# Shaping an antibody against proteasome assembly chaperone 4

The target, proteasome assembly chaperone 4 from Malassezia: MHSRAFVVRVPHAACPVMGVQVVVMQDTLLVWCGAVPSDIEDEAHDGAYAGALSRDWSVAMHVPSSTTMTTSLYRAAYHDDVSRRMSERLATKLGLRQLYLSLDLPDVLVPRGAAALAPEDARALQALERGLREGLQRASEASS

The starting antibody Fv: VH: QVQLVQSGAEVKKPGSSVKVSCKASGGRISDYGVSWVRQAPGQGLEWMGGIDPFDDTINYAQKFQGRVTITADESSAYMELSSLRSEDTAVYYCATTNYYFEPWVAYYWGQGTLVTVSS VL: DIQMTQSPSTLSASVGDRVTITCRASQNINDYLAWYQQKPGKAPNLLIYKASNLYTGVPSRFSGSGSGTEFTLTISSLQPDDLATYYCQQYNSGVTFGQGTKVEVK

Modelled complex:
């Protein structure tokens, strides 16, 4: 078991640098993702600020011989299923038995109502998820 | 704003292959799902295949299965069409897709690449 | 494969006219339909997604409706800039384009 921190930079005007903290366990990741305060965005982080409160928590669980199951653990008002669906994809891609994912996203990146995000914002959220997948892969491999 | 920049026009002989590239300016192509669409002179749009924005798998239209190969690296997407025929003369477009938007809806398009197949 | 049939193939209209283009799917595609505009020598542009939603920056004179197998694109008051070829696209199962509708000036 070990912990890692990294950042994801998305080239989108409304998306700050996103800080990620991860606890790596056997076949399980505990992940927190939220905005880095603007005064330290340029620095590499092995202790990214995780003080931002999560507004959207989910767990994805893979049961052998079945699809990945997900459930919401906590969601602030009118948040869509961003963490639930993201955790499902990440757990599948990373081959994890369990992924606990806490997201504190900028409001512009949170889908509202039934409508999809604007394409620019949807691209930013997809880029963030790819950055998370890559960073979590590296964090899982670094201390084996 | 993202722009998709495609490789330049090509003239090819029947039986040969062509590989068209597509690069995003202001981002990485790997941050997108990608579709490849062609248009023969005076004809409509024809989907060839693409990279599924959900799981990054490659999907091909049945018509092109076995002749088209779609690949990508971090910066660029590629479409290779083999065993070229005169009927493959067309403008080839790349376009982006995204599962946080509508899967398989193309919202950013490249400028197109003219491929001419002549004997 | 889901076949998409547009009508008419060519449409002549005057500036200011209401223009309606239809698209029929060979099977139910729910509301997974997009509309594109293509001007000569240019790449297509997205107009409408999910049958009725206007894409960012598209003029409000464009609207889409329909579900299931029958869909329409309407231009409430044709402008000179709207002279183009229009394509529908289903994305319910695979991807299929209609054959296109060319809109011309009388």
């Amino acid at each position: 078991m070990h912990s890692r921190a990294f950042v994801v930079r998305v080239p989108h005007a409304a998306c700050p640098v996103m800080g990620v903290q991860v606890v790596v366990m056997q076949d399980t990741l505990l992940v927190w993702c939220g905005a880095v305060p603007s005064d330290i965005e340029d620095e590499a982080h092995d202790g990214a600020y995780a003080g931002a409160l999560s507004r959207d928590w989910s767990v994805a669980m893979h049961v052998p011989s079945s699809t990945t199951m997900t459930t919401s653990l906590y969601r602030a008002a009118y948040h869509d299923d961003v963490s639930r669906r993201m955790s499902e994809r990440l757990a599948t891609k990373l081959g994890l038995r369990q992924l606990y994912l806490s997201l504190d996203l900028p409001d512009v990146l949170v889908p509202r109502g039934a409508a999809a995000l604007a394409p620019e914002d949807a691209r930013a959220l997809q880029a963030l998820e790819r950055g998370l997948r890559e960073g979590l892969q590296r964090a899982s491999e670094a201390s084996s | 704003q993202v722009q998709l920049v495609q490789s330049g026009a090509e003239v090819k002989k029947p039986g040969s292959s062509v590989k068209v590239s597509c690069k995003a300016s202001g981002g990485r192509i790997s941050d997108y799902g990608v579709s490849w669409v062609r248009q023969a002179p005076g004809q409509g749009l024809e989907w060839m295949g693409g990279i599924d924005p959900f799981d990054d798998t490659i999907n091909y239209a049945q018509k092109f299965q076995g002749r088209v190969t779609i690949t990508a690296d971090e910066s660029s997407a590629y479409m290779e069409l083999s065993s070229l025929r005169s009927e493959d003369t067309a403008v080839y477009y790349c376009a982006t897709t995204n599962y946080y938007f509508e899967p398989w809806v193309a919202y950013y398009w490249g400028q197109g690449t003219l491929v001419t197949v002549s004997s | 494969d889901i076949q998409m049939t547009q009508s008419p193939s060519t449409l002549s209209a005057s500036v200011g006219d209401r223009v309606t283009i239809t698209c029929r799917a060979s099977q139910n595609i729910n509301d997974y339909l997009a509309w594109y505009q293509q001007k000569p020598g240019k790449a297509p542009n997205l107009l409408i997604y999910k049958a009725s939603n206007l894409y960012t920056g598209v003029p409000s004179r464009f609207s889409g409706s329909g579900s299931g197998t029958e869909f329409t694109l309407t231009i409430s008051s044709l402008q000179p800039d709207d002279l183009a070829t229009y394509y529908c696209q289903q994305y319910n199962s695979g991807v299929t384009f209609g054959q296109g509708t060319k809109v011309e000036v009388k």

The site spans two helical stretches of the target, V82 to K93 and P119 to R133, plus loop residues A116 to A118. Antibody residues are marked VH or VL, and unmarked residues belong to the target. Numbering is sequential along each chain.

All structures and binding changes here come from computation, not laboratory measurement. Each design mutates the template, meaning the best design so far.

## The VH loops and the helix after P119

Does a design with VH S30A, D31L, D56G and Y100Q bind less well than the starting antibody? Yes, it is predicted to. Neither antibody can be placed reliably on the target, so contacts cannot tell us why.

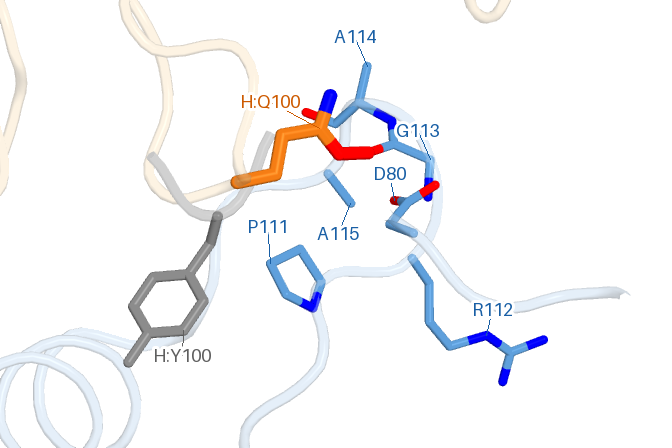
VH Y100Q near D80 and P111 to A115, with the old binder overlaid on the new pose (old side chain gray, new orange, target residues blue). The close-ups each come from a single predicted structure, whose polar contacts are dashed; a bond that most other predictions lack is treated as absent in the text.

If you try VH D31E and Y32F, what do you anticipate? A predicted improvement, making this the template. A credible pose emerges: VH E31 forms a salt bridge with R123 and a backbone hydrogen bond with Q126, while VH F32 rests against R123. Arginine offers both a charge and a flat surface, so either mutation could help.

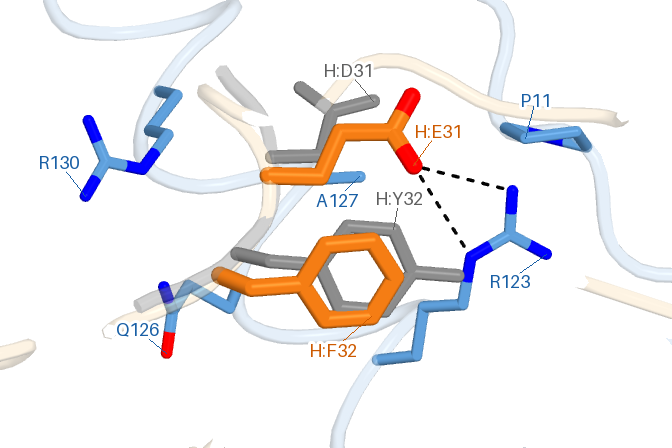
VH D31E and Y32F with R123, Q126 and R130.

Should VH S30D, E31D, P53V and F54M go into affinity maturation? Yes, they seem to boost predicted binding, and all are carried forward. The shorter VH D31 pairs with R130 instead of R123 and touches A127. VH M54 lies against Q126 and E129, whereas the phenylalanine met R89.

VH R28 gains a salt bridge to E134, but VH D56 loses one to R130. VH D30 trades a backbone hydrogen bond for an awkward place near acidic E134, and VH V53 makes no lasting contact. No single cause stands out.

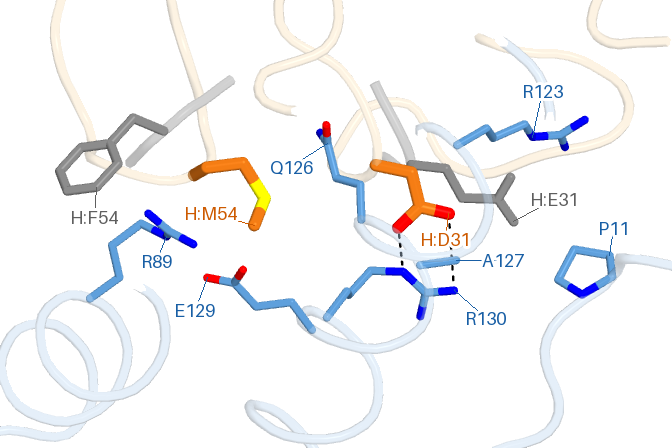
VH E31D and F54M with R89, R123, Q126, E129 and R130.

## Around R89, Q126 and R130

Does adding VH R28G, V53L and Y99R with VL Y55S weaken binding? Yes, according to the prediction, so the template stays. VH G28 cannot keep the E134 bridge, and VL S55 loses the tyrosine's contact with P119. VH R99 still lies against R89 but now brings like charges together, a plausible cost. VH L53 remains unengaged.

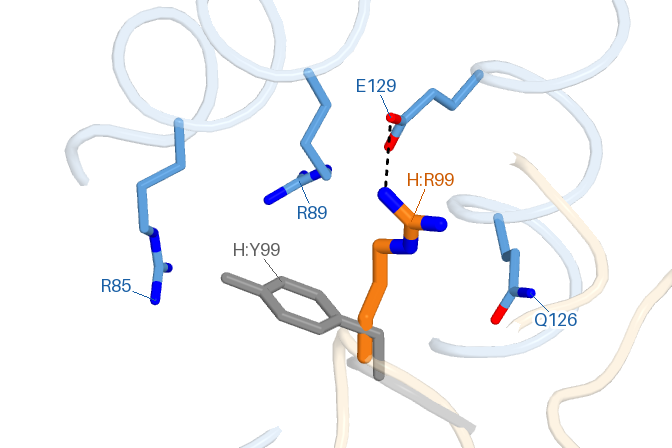
VH Y99R with R85, R89, Q126 and E129.

What would you expect from VH D31Q, Y100H and Y108W with VL T56V? A steep decline in computed binding, with no reliable pose. In the template, VH Y100 hydrogen-bonds to R89 and E129 while nestling against A122, L125 and Q126. Histidine may be too short for that role, and VH Q31 lacks the charge that pairs with R130. The other two positions only graze the target in the template.

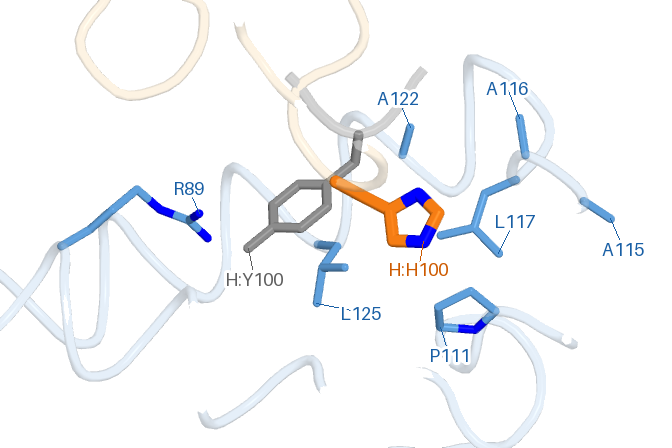
VH Y100H with R89, L117, A122 and L125.

Are VH D30R and V53P worth carrying forward? No, they appear to undermine modelled binding. Both new residues make backbone hydrogen bonds to R130, but VH R30 also brings positive charge beside it. VH R28 loses its contacts, while VH D56 regains R130 and VH G26 reaches R123. Repulsion may contribute, though the contacts are mixed.

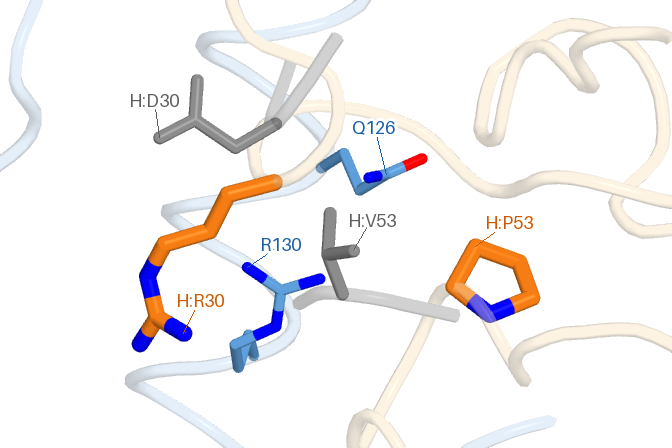
VH D30R and V53P with Q126 and R130, the old binder overlaid on the new pose.

Does the design with VH D31G, Y99R and Y108F plus VL Y55D bind less well than the template? Yes, it is predicted to, and it adopts a different pose. VH G31 gives up the R130 bridge, VL D55 leaves P119, and VH F108 merely brushes A114. VH R99 finds a partner in E129 but again crowds positively charged R89.

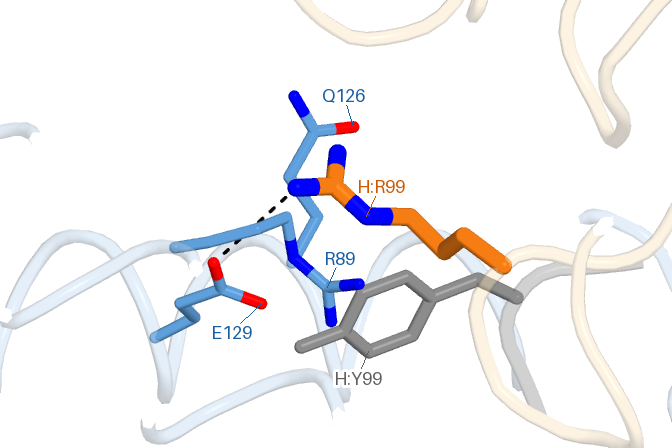
VH Y99R with R89, Q126 and E129, the old binder overlaid on the new pose.

## CDR-H3 and its neighbours

Suppose you try VH D30E and N98K: what happens? Predicted binding falls sharply, and the placement becomes uncertain. The template's VH N98 fits against A122 and Q126, hydrogen-bonding to both, through the backbone in the case of A122. A long, charged lysine probably fits poorly there, although lengthening the acid at VH 30, near E134, could also hurt.

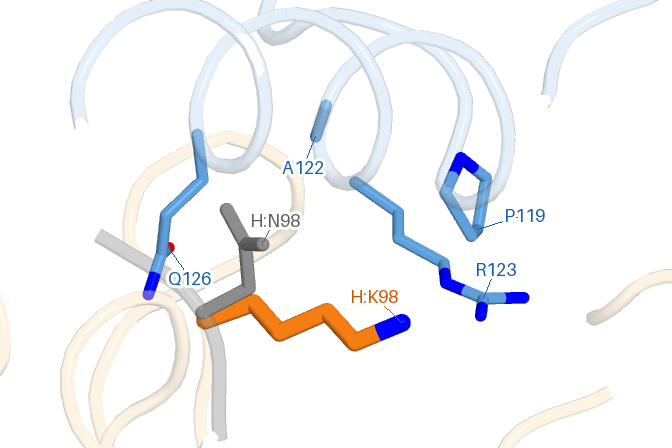
VH N98K with P119, A122, R123 and Q126, the variant overlaid on the earlier pose.

Do VH Y99V and F101Y with VL Y32N and N92S belong in the maturation round? Yes, they greatly improve predicted binding and give us a new template. Where VH F101 met only P119, the tyrosine also contacts L117 and A122 and hydrogen-bonds to the L117 backbone. VH V99 stays against R89 and adds a backbone hydrogen bond to Q126.

Elsewhere, VH D31 pairs with R123 and VH D52 with K93, while VH R28 disengages. Neither VL position holds the target before or after, so the VH mutations are the likelier contributors.

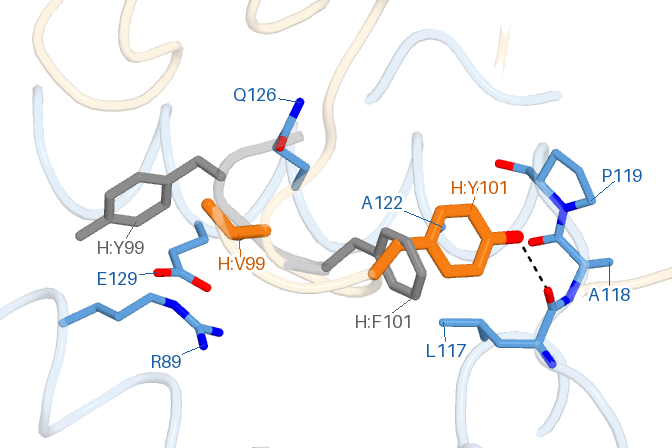
VH F101Y and Y99V with R89, L117, P119 and Q126, the old binder overlaid on the new pose.

Is binding weaker with VH D55S, D56N and Y100L plus VL T56I? Yes, far weaker in the prediction, with no trustworthy pose. These mutations remove the charges that pair VH D55 with K93 and VH D56 with R130, along with the VH Y100 hydroxyl. They also alter VL T56, which in this template touches P119 and hydrogen-bonds to the L117 backbone. Any of these could matter.

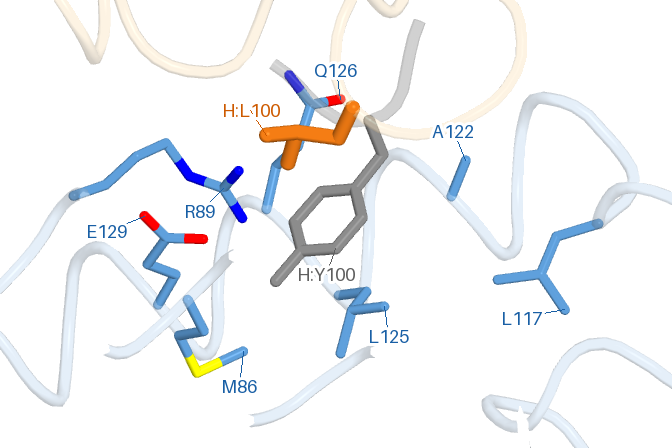
VH Y100L with M86, R89, L125 and E129.

What outcome do you foresee for VH V53P, I58T, V99Q and Y101F? A predicted decline. Without its hydroxyl, VH F101 loses the L117 hydrogen bond and keeps only P119. VH P53 makes fainter contact than valine, and the salt bridges from VH D31 and VH D52 disappear. Hydrogen bonds from VH Q99 to R89 and Q126, and the return of VH R28, apparently do not compensate. VH T58 stays out of the interface.

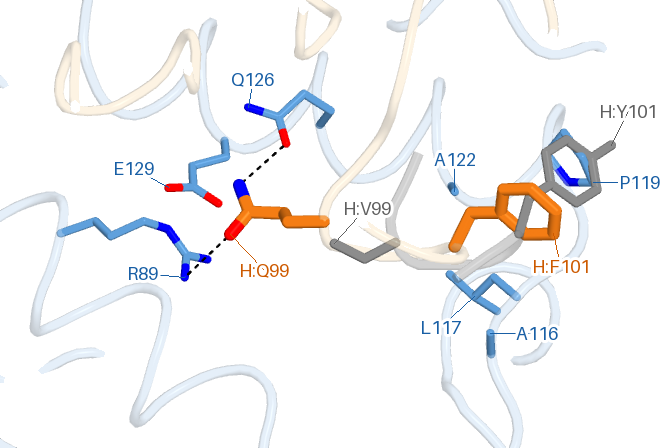
VH Y101F and V99Q with R89, L117, P119 and Q126, the old binder overlaid on the new pose.

Should we adopt VH T97L and Y100F? No, they severely undermine computed binding and leave the pose unresolved. Phenylalanine keeps the ring but lacks the hydroxyl for bonding to R89 and E129, which suggests that the ring alone is insufficient. However, VH T97 only skims Q126, and a bulkier leucine there might distort the loop.

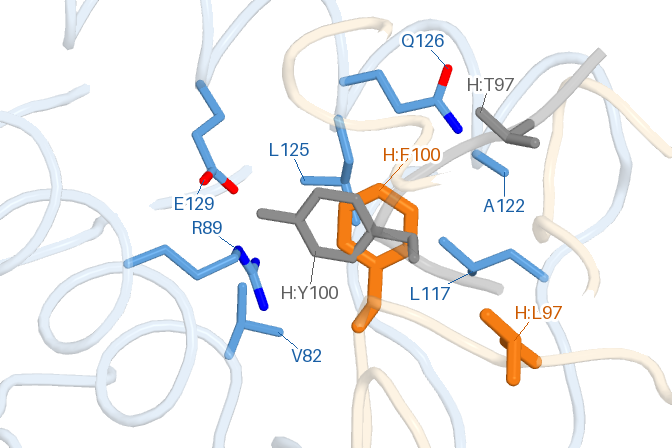
VH Y100F and T97L with R89, L125, Q126 and E129.

## The edges at R85 and R123

Do VH D31Q, F32K, Y100L and E102D make a poorer binder than the template? Yes, a much poorer one is predicted, with no dependable placement. The acid and ring that meet R123 become a neutral amide and a potentially repulsive lysine. VH Y100 is lost again, and the shorter VH D102 may not reach R85, the glutamate's salt-bridge partner.

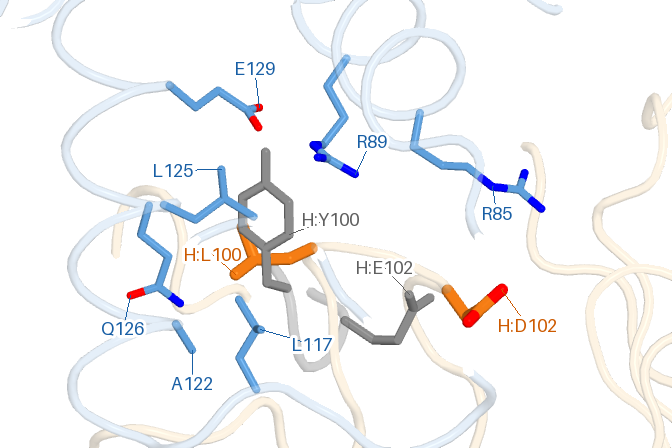
VH Y100L and E102D with R85, R89, L125 and E129.

How would you expect VH V53Y and E102W to fare? Modelled binding drops steeply as the pose shifts. VH W102 exchanges the R85 bridge for contacts with A116, L117 and P119, while VH Y53 leaves Q126 and R130 for K93. VH D52 loses K93, and VH D31 switches from R123 to R130. The larger rings may displace a better arrangement.

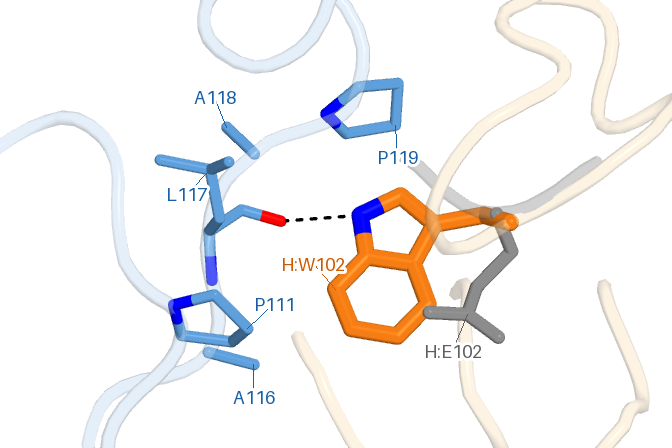
VH E102W with A116, L117 and P119, the old binder overlaid on the new pose.

## The whole interface

The best design overall carries VH S30D, Y32F, P53V, F54M, Y99V and F101Y with VL Y32N and N92S. It is predicted to bind far better than the start, with moderate confidence in its interface.

Its sequence: VH: QVQLVQSGAEVKKPGSSVKVSCKASGGRIDDFGVSWVRQAPGQGLEWMGGIDVMDDTINYAQKFQGRVTITADESSAYMELSSLRSEDTAVYYCATTNVYYEPWVAYYWGQGTLVTVSS VL: DIQMTQSPSTLSASVGDRVTITCRASQNINDNLAWYQQKPGKAPNLLIYKASNLYTGVPSRFSGSGSGTEFTLTISSLQPDDLATYYCQQYSSGVTFGQGTKVEVK

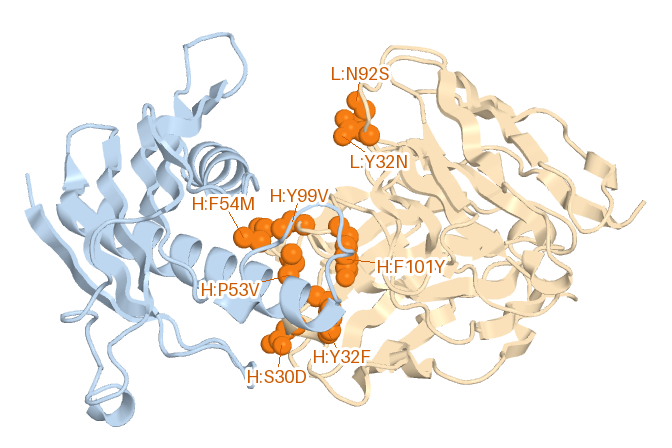
The final complex, with the target pale blue, the binder pale orange and side chains that differ from the start as orange spheres.

What does this target want? The predictions favor a CDR-H3 that combines packing with hydrogen bonds: a compact amide at VH N98, a small hydrophobic residue at VH V99, and tyrosines at VH Y100, bridging R89 and E129, and VH Y101, reaching the L117 backbone.

Around that centre they favor acids facing basic residues: VH D31 with R123, VH D52 and VH D55 with K93, VH D56 with R130, and VH E102 with R85. VH F32, VH V53 and VH M54 supply nonpolar packing, and VL T56 adds a small polar contact at L117.

They disfavor replacing either tyrosine, adding positive charge at VH 30, 32, 98 or 99, and placing large rings at VH 53 and 102. Because every mutation comes with others, each preference remains an inference.